# Helical minibinder contacts with a Methylocystis carrier domain

## The starting interface

The starting design is a 92-residue minibinder that sets three helices against a carrier domain-containing protein from Methylocystis. The target sequence may represent one domain of that protein. All structures are predicted, and each mutation's effect on binding is assessed computationally, not measured.

Starting binder: SVEEIVKKIIVQHMKNYLRKEAGKDADSPESKRRIKRILEFFEDVSPEEAKKFLKRLKKNHPEELKEAAKKVAEKNGLTYEEAMKLVLEAVQ

Target: MFGAIRQIIESEVQLAVPAAHLTPRANLYDLGLTSFDAIRLLVAVERTFRVELPREALRRETMATMEAIARTVKALRTLEFREVERRLAA

In silico complex, binder last:
Amino acid sequence: MFGAIRQIIESEVQLAVPAAHLTPRANLYDLGLTSFDAIRLLVAVERTFRVELPREALRRETMATMEAIARTVKALRTLEFREVERRLAA
Amino acid sequence: SVEEIVKKIIVQHMKNYLRKEAGKDADSPESKRRIKRILEFFEDVSPEEAKKFLKRLKKNHPEELKEAAKKVAEKNGLTYEEAMKLVLEAVQ
Repeated sequence: MFGAIRQIIESEVQLAVPAAHLTPRANLYDLGLTSFDAIRLLVAVERTFRVELPREALRRETMATMEAIARTVKALRTLEFREVERRLAA
Repeated sequence: SVEEIVKKIIVQHMKNYLRKEAGKDADSPESKRRIKRILEFFEDVSPEEAKKFLKRLKKNHPEELKEAAKKVAEKNGLTYEEAMKLVLEAVQ
């Protein structure tokens, strides 16, 4: 997952360091990510991972680190899986 | 003011970008609400942040910048040339 997130960052925004040098906990805003850059990442993350961030995930902290992005995507995929299970159980 | 027009151009560009990503569903009520929410939540932009974004937009996506500037100029009673002059001053 971090490999895909790293590629999204490299392709969509320009930070103070190359995406290859990012650690999962490095704060992207401290490295030059603008609020508009965060919107570009949000869209690319939704497209790449086929998720839609709900209102409660639309906050600056969600795009602040690769770890936060990955955690949000994993949580959304878990919710989608549980919804499928509920439908099948009915 | 100059800063207000420049900010409007940046926001218009991001709206155009989000609409393109929504594709054929861009005009649906659900897409419009989502786009508005995203733009409002991420709209807190400093002048320095706006300048960096505008420089990059002009360099990497000049036609998208022109499209946004044309629309904002129309809405604010400016010619396209007047709006682009403000953009060029802002990136200096």

The binder's first helix lies along target Phe36, Ile39, Arg40, Val43 and Arg47. Its second helix also covers Ile39 and reaches target Glu46 and the stretch from Glu52 to Arg59, while its third meets target Thr34 through Asp37. Each candidate is built from the reference, the best design up to that point, and its outcome is computed relative to that design.

## The second helix and its neighbors

The first candidate changes binder His13 to Val and Arg34 to Lys. His13 has no lasting target contact, whereas Arg34 forms salt bridges with target Glu46 and Glu52 and a hydrogen bond to the Leu53 backbone. The calculation disfavors the pair, and no reliable bound pose emerges. Lysine keeps the charge but may be unable to span the same partners as arginine's branched tip, though Val13 could also be responsible.

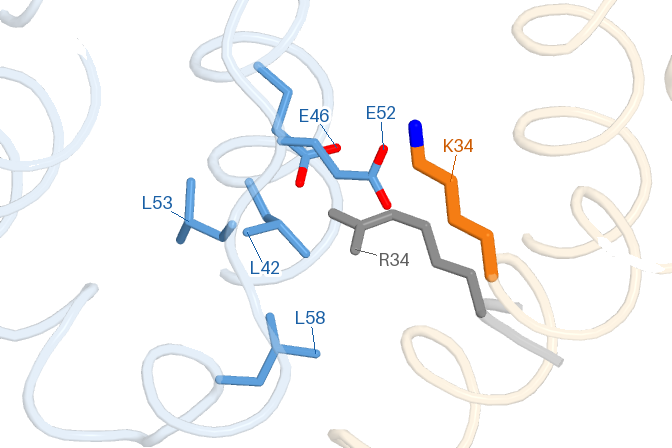
Binder Arg34 to Lys near target Glu46, Glu52 and Leu53, with the old side chain gray, the new one orange and target residues blue. Here and below, any dashes link polar atoms that lie close in one sampled model; the discussion ignores those that don't recur across predictions.

Next come binder Leu18 to Met and Glu49 to Leu. Leu18 rests on target Ile39, and Glu49 touches target Thr34 and hydrogen-bonds to Ser35. This combination is computed to be unfavorable, with the binder's placement uncertain. A leucine side chain cannot supply those hydrogen bonds, a plausible cost that is not separated from the effect of Met18.

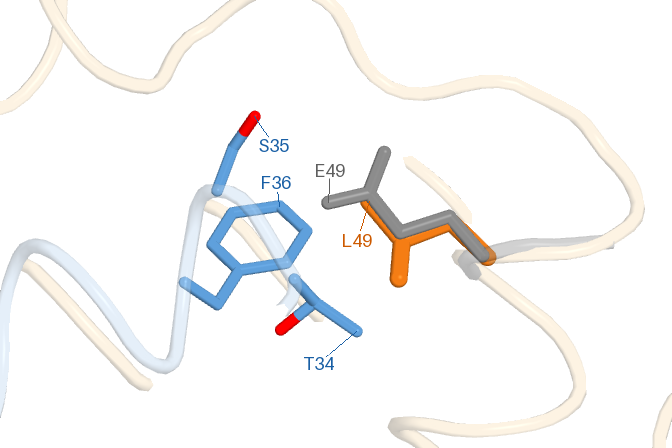
Binder Glu49 to Leu, overlaid on the reference pose beside target Thr34, Ser35 and Phe36.

Binder Met14 to Phe, Arg34 to Tyr and Phe41 to Asp arrive together. Met14 contacts target Phe36 and Ile39, Arg34 bridges the target glutamates, and Phe41 lies against target Leu58 and Arg59. The candidate is disfavored by the calculation. It has no dependable pose; losing the salt bridges is one possible cause among the three changes.

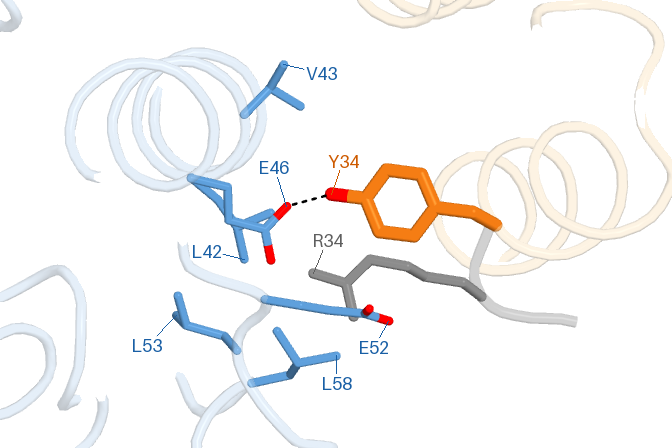
Binder Arg34 to Tyr, with target Val43, Glu46, Glu52 and Leu53.

Binder Phe42 to Gly removes a ring that sits against target Ser35, Ala38, Ile39 and Leu42. Predicted binding is about the same, so the starting design remains the reference. Gly42 only grazes the target, but binder Phe41 gains contact with target Ala38 and Ile39, which may compensate.

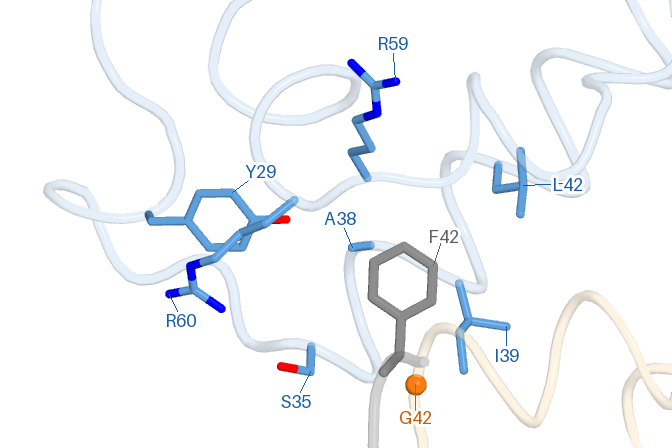
Binder Phe42 to Gly among target Ser35, Ala38, Ile39 and Leu42.

Another candidate pairs binder Arg34 to Met with Arg37 to Trp. Arg34 engages target Glu46 and Glu52, while Arg37 touches target Leu58 and the similarly charged Arg55. The result is computed to be unfavorable, and the model settles on no convincing arrangement. Any relief of repulsion near Arg55 may be outweighed by lost salt bridges or by tryptophan's bulk.

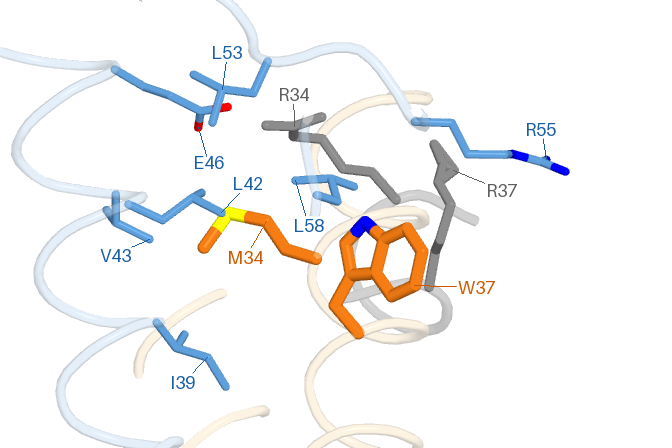
Binder Arg37 to Trp and Arg34 to Met, placed on the reference pose near target Glu46, Arg55 and Leu58.

Binder Ile38 to Thr and Glu49 to Asp alter the residues facing target Ile39 and target Thr34 and Ser35, respectively. The calculation is indifferent to the pair, which is not kept. Thr38 still touches Ile39, and Asp49 retains hydrogen bonding to Ser35 while adding a salt bridge to target Arg60. Both replacements seem to preserve enough of the original roles.

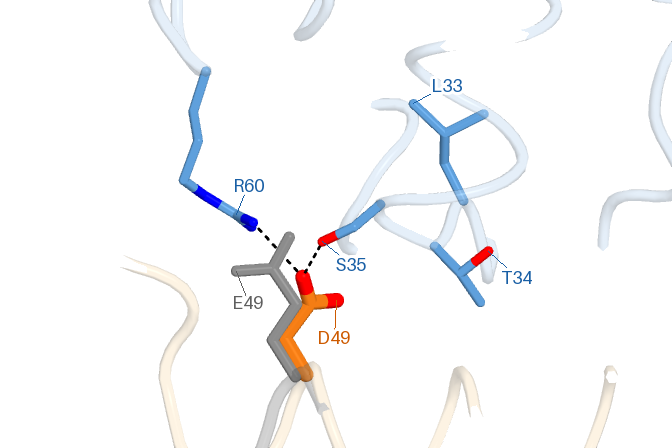
Binder Glu49 to Asp near target Thr34, Ser35 and Arg60, with the old binder overlaid on the new pose.

Binder Arg34 to Met is then combined with Phe42 to Leu, replacing the partner of the target glutamates and the ring over target Ala38, Ile39 and Leu42. The calculation disfavors this candidate, whose contacts cannot be assigned reliably. Since binder position 42 tolerates even glycine, Met34 is the likelier cause.

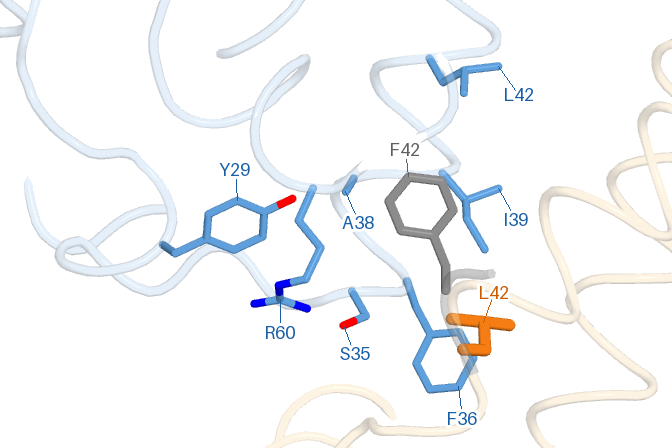
Binder Phe42 to Leu, superimposed on the reference pose by target Ser35, Ala38, Ile39 and Leu42.

In the following candidate, binder Glu21 to Asp accompanies Arg34 to Met. Glu21 touches target Val43 and pairs with Arg47, next to the Glu46 held by binder Arg34. These mutations are computed to be unfavorable and leave the pose unresolved. Suspicion again falls on the missing arginine, although Asp21 is not tested alone.

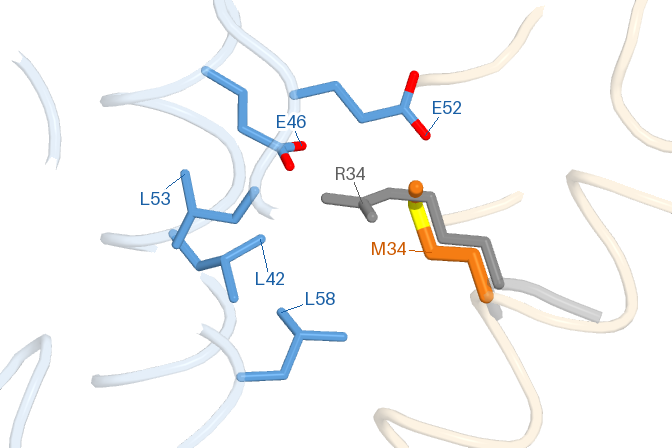
Binder Arg34 to Met, laid onto the reference pose with target Glu46, Glu52 and Leu53.

Binder Arg34 to Phe changes only the residue linking target Glu46, Glu52 and the Leu53 backbone. It is disfavored by the calculation and yields no trustworthy pose. Here the effect belongs to position 34 alone. Together with the Lys, Tyr and Met candidates, it suggests that this acidic site needs arginine's combination of charge, reach and hydrogen-bond donors.

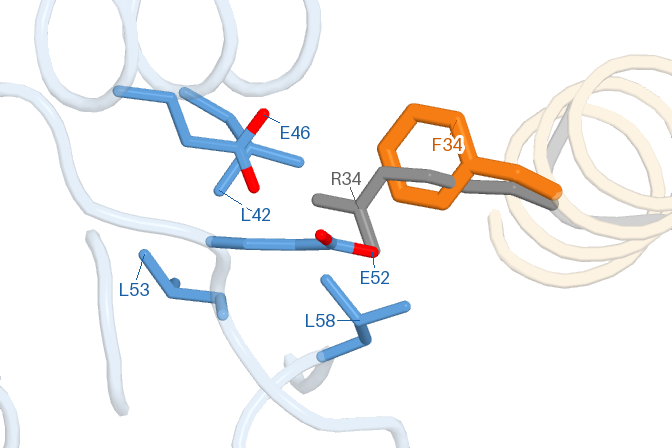
Binder Arg34 to Phe beside target Glu46, Glu52, Leu53 and Leu58.

## The surface around target Thr34 and Phe36

Binder Arg56 to Tyr replaces a third-helix residue that forms a salt bridge with target Asp37. The mutation is computed to be roughly neutral and is not carried forward. Tyr56 makes no persistent target contact, so that salt bridge appears to contribute little in this setting.

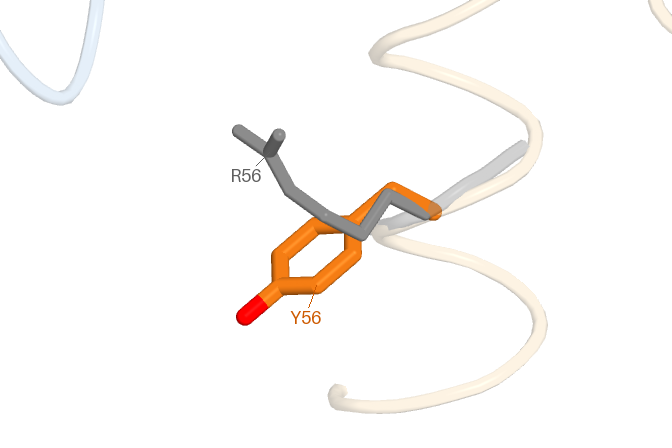
Binder Arg56 to Tyr, with the old binder overlaid on the new pose and no target residue near enough to draw.

Binder Phe53 to Glu puts an acid in place of a ring that contacts target Phe36. The calculation favors it, and this candidate becomes the reference. Glu53 still lies against Phe36 and adds a hydrogen bond to target Thr34. Its nonpolar stem and polar tip probably suit this boundary between aromatic and polar surface.

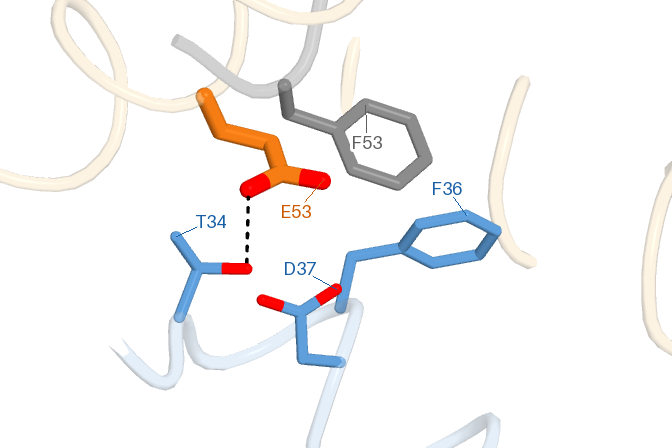
Binder Phe53 to Glu next to target Thr34, Phe36 and Asp37.

From that reference come binder His13 to Asn and Glu53 to Tyr. His13 and Glu53 both touch target Phe36 in the reference, and Glu53 also bonds to Thr34. The pair is computed to be unfavorable. Asn13 only brushes target Arg40, while Tyr53 stays on Phe36 and hydrogen-bonds to Arg40 instead of Thr34. Restoring a ring may undo the benefit of glutamate, but Asn13 could matter too, as could binder Tyr17 losing contact with target Phe36 and Ile39.

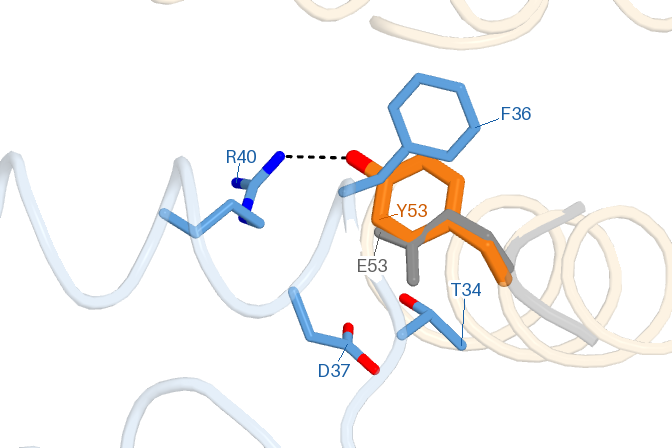
Binder Glu53 to Tyr near target Thr34, Phe36 and Arg40, with the old binder placed on the new pose.

Binder Tyr17 to Asn, Phe42 to Asp and Arg56 to His span all three contacting helices. In the reference, Tyr17 covers target Phe36, Ile39 and Arg40, Phe42 meets Ser35 and Ile39, and Arg56 bonds to Thr34 and Asp37. The calculation disfavors the set. The binder shifts, Asn17 has no stable partner, Asp42 pairs with target Arg60, and His56 scarcely reaches target Arg40. Binder Leu18 and Ile38 also leave target Ile39, suggesting that new charge pairing cannot repay the lost nonpolar packing.

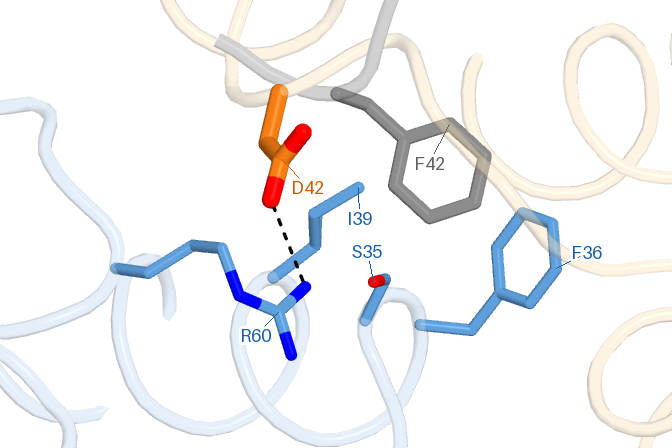
Binder Phe42 to Asp, with target Ser35, Phe36, Ile39 and Arg60.

## Target Ile39 and the loop at Leu58 and Arg59

Binder Phe41 to Asp is now made alone, replacing a ring that lies along target Leu58, Arg59 and Arg60. It is computed to be favorable and joins Glu53 in the reference. Asp41 touches Arg59 but also sits near the negative target Glu61, so its own contacts do not readily explain the gain. Removing the ring may let its neighbors settle: binder Phe42 gains contact with Arg59, and its backbone hydrogen-bonds to target Ser35.

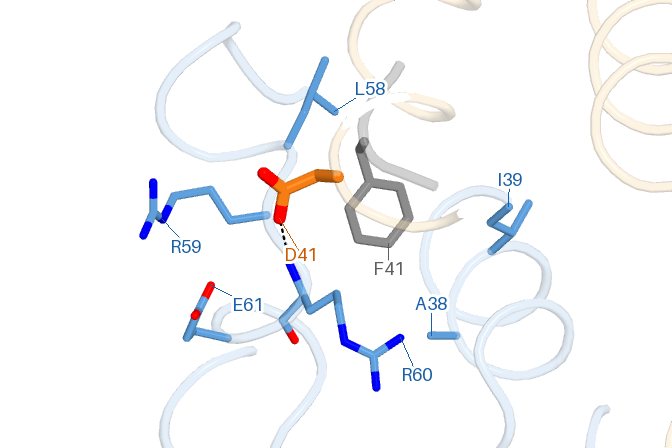
Binder Phe41 to Asp beside target Leu58, Arg59, Arg60 and Glu61.

The next candidate carries binder Glu21 to Asp and Asp41 to Ser. Glu21 contacts target Val43 and Arg47, and Asp41 rests on target Arg59 near Glu61. Favored by the calculation, the pair enters the reference. Asp21 keeps the Val43 contact and Arg47 salt bridge, though it lies near target Glu46. Ser41 hydrogen-bonds to the target Leu58 backbone and removes the like-charge pairing with Glu61, a plausible benefit that is not isolated from Asp21.

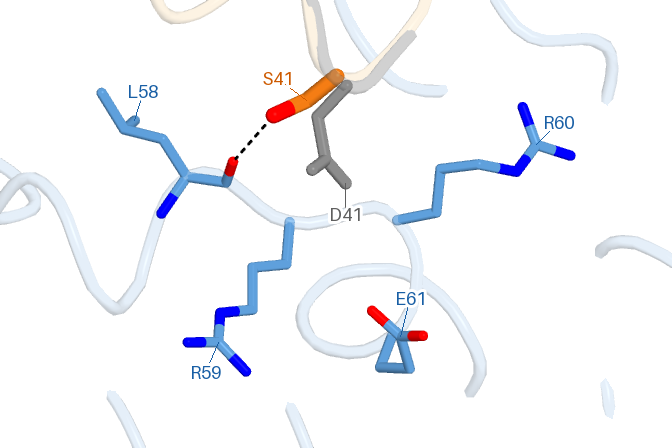
Binder Asp41 to Ser along target Leu58 through Glu61.

Binder Ile10 to Ala, Ser41 to Leu and Phe42 to Leu follow. Ile10 has no consistent contact in this reference, Ser41 bonds to target Leu58, and Phe42 meets target Ser35, Ala38, Ile39, Leu42, Arg59 and Arg60. The combination is computed to be favorable, and all three mutations are kept. Ala10 touches target Phe36, Leu41 lies against Ile39 and Arg59, and binder Leu42 covers Ser35, Phe36 and Ile39. Binder Val45 and Glu49 also gain Phe36 contact as His13 and Tyr17 lose it, so the benefit may come from collective repacking.

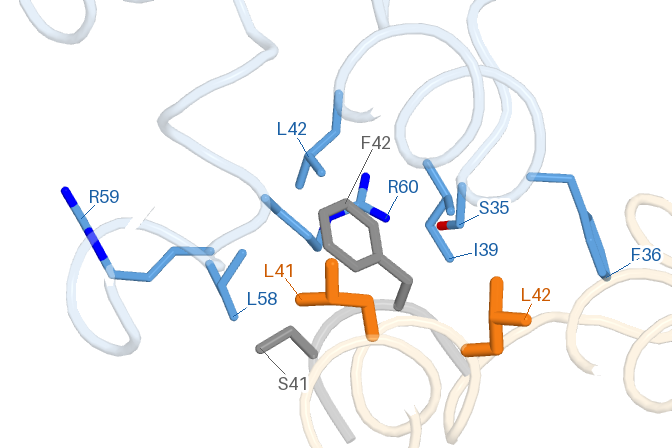
Binder Phe42 to Leu and Ser41 to Leu near target Ser35, Phe36, Ile39 and Arg59.

Binder Arg37 to Glu reverses the charge of a residue that touches target Arg55 and Leu58 and bonds to the Leu58 backbone. The calculation finds essentially no difference, and Arg37 stays. Glu37 forms a salt bridge with Arg55 but gives up Leu58, changes that may cancel.

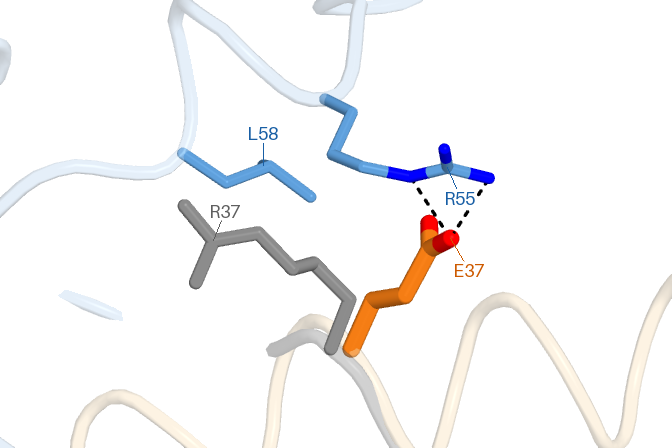
Binder Arg37 to Glu facing target Arg55 and Leu58.

A further candidate combines binder Met14 to Phe, Arg34 to Leu and Leu41 to Pro. Met14 rests on target Phe36 and Ile39, Arg34 holds target Glu46, Glu52 and Leu53, and Leu41 meets target Ile39 and Arg59. It is strongly disfavored by the calculation. Phe14 keeps the old contacts and adds target Arg40, but Leu34 and Pro41 merely skim target Leu58 and Ser35, respectively. Loss of the arginine's bonds and distortion of the helix by proline are both likely costs, and a contribution from Phe14 cannot be excluded.

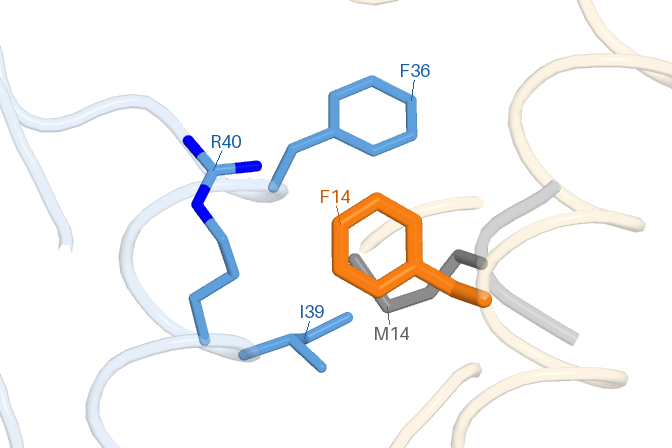
Binder Met14 to Phe against target Phe36, Ile39 and Arg40.

## The interface as a whole

The best design carries Ile10 to Ala, Glu21 to Asp, Phe41 to Leu, Phe42 to Leu and Phe53 to Glu. It is computed to be far more favorable than the start, and its interface is modelled with confidence.

Final binder: SVEEIVKKIAVQHMKNYLRKDAGKDADSPESKRRIKRILELLEDVSPEEAKKELKRLKKNHPEELKEAAKKVAEKNGLTYEEAMKLVLEAVQ

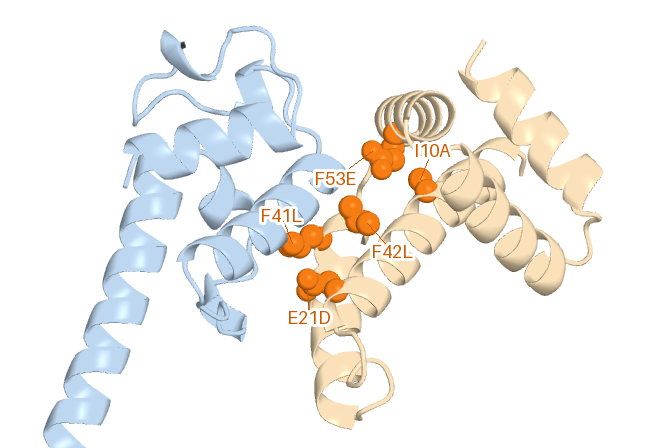
The final complex, with the target pale blue, the binder pale orange and side chains that differ from the start shown as orange spheres.

The predictions favor arginine at binder position 34, where it joins target Glu46, Glu52 and the Leu53 backbone. Every candidate replacing it is disfavored, although only phenylalanine is tested alone. The predictions also favor largely nonpolar cover over target Phe36 and Ile39, supplied by binder Ala10, Met14, Leu18, Ile38, Leu41, Leu42 and Val45, with Tyr17 alongside on target Arg40 and Val43. Large rings appear unnecessary at positions 41 and 42: aspartate is preferred to phenylalanine at 41, and the best combination has leucine at both.

Around that patch, the predictions favor acidic binder residues: Asp21 by target Arg47, Glu49 at target Ser35, where aspartate also seems tolerated, and Glu53 against target Phe36. Glu53 bonds to target Thr34 when introduced but pairs with Arg40 in the final model. Binder positions 37 and 56 look more permissive, since gaining or losing a salt bridge there barely changes predicted binding. Replacing Arg34 is the clearest thing to avoid. On the weaker evidence of combined mutations, the predictions also discourage proline at 41, leucine at 49 and changes that uncover target Ile39.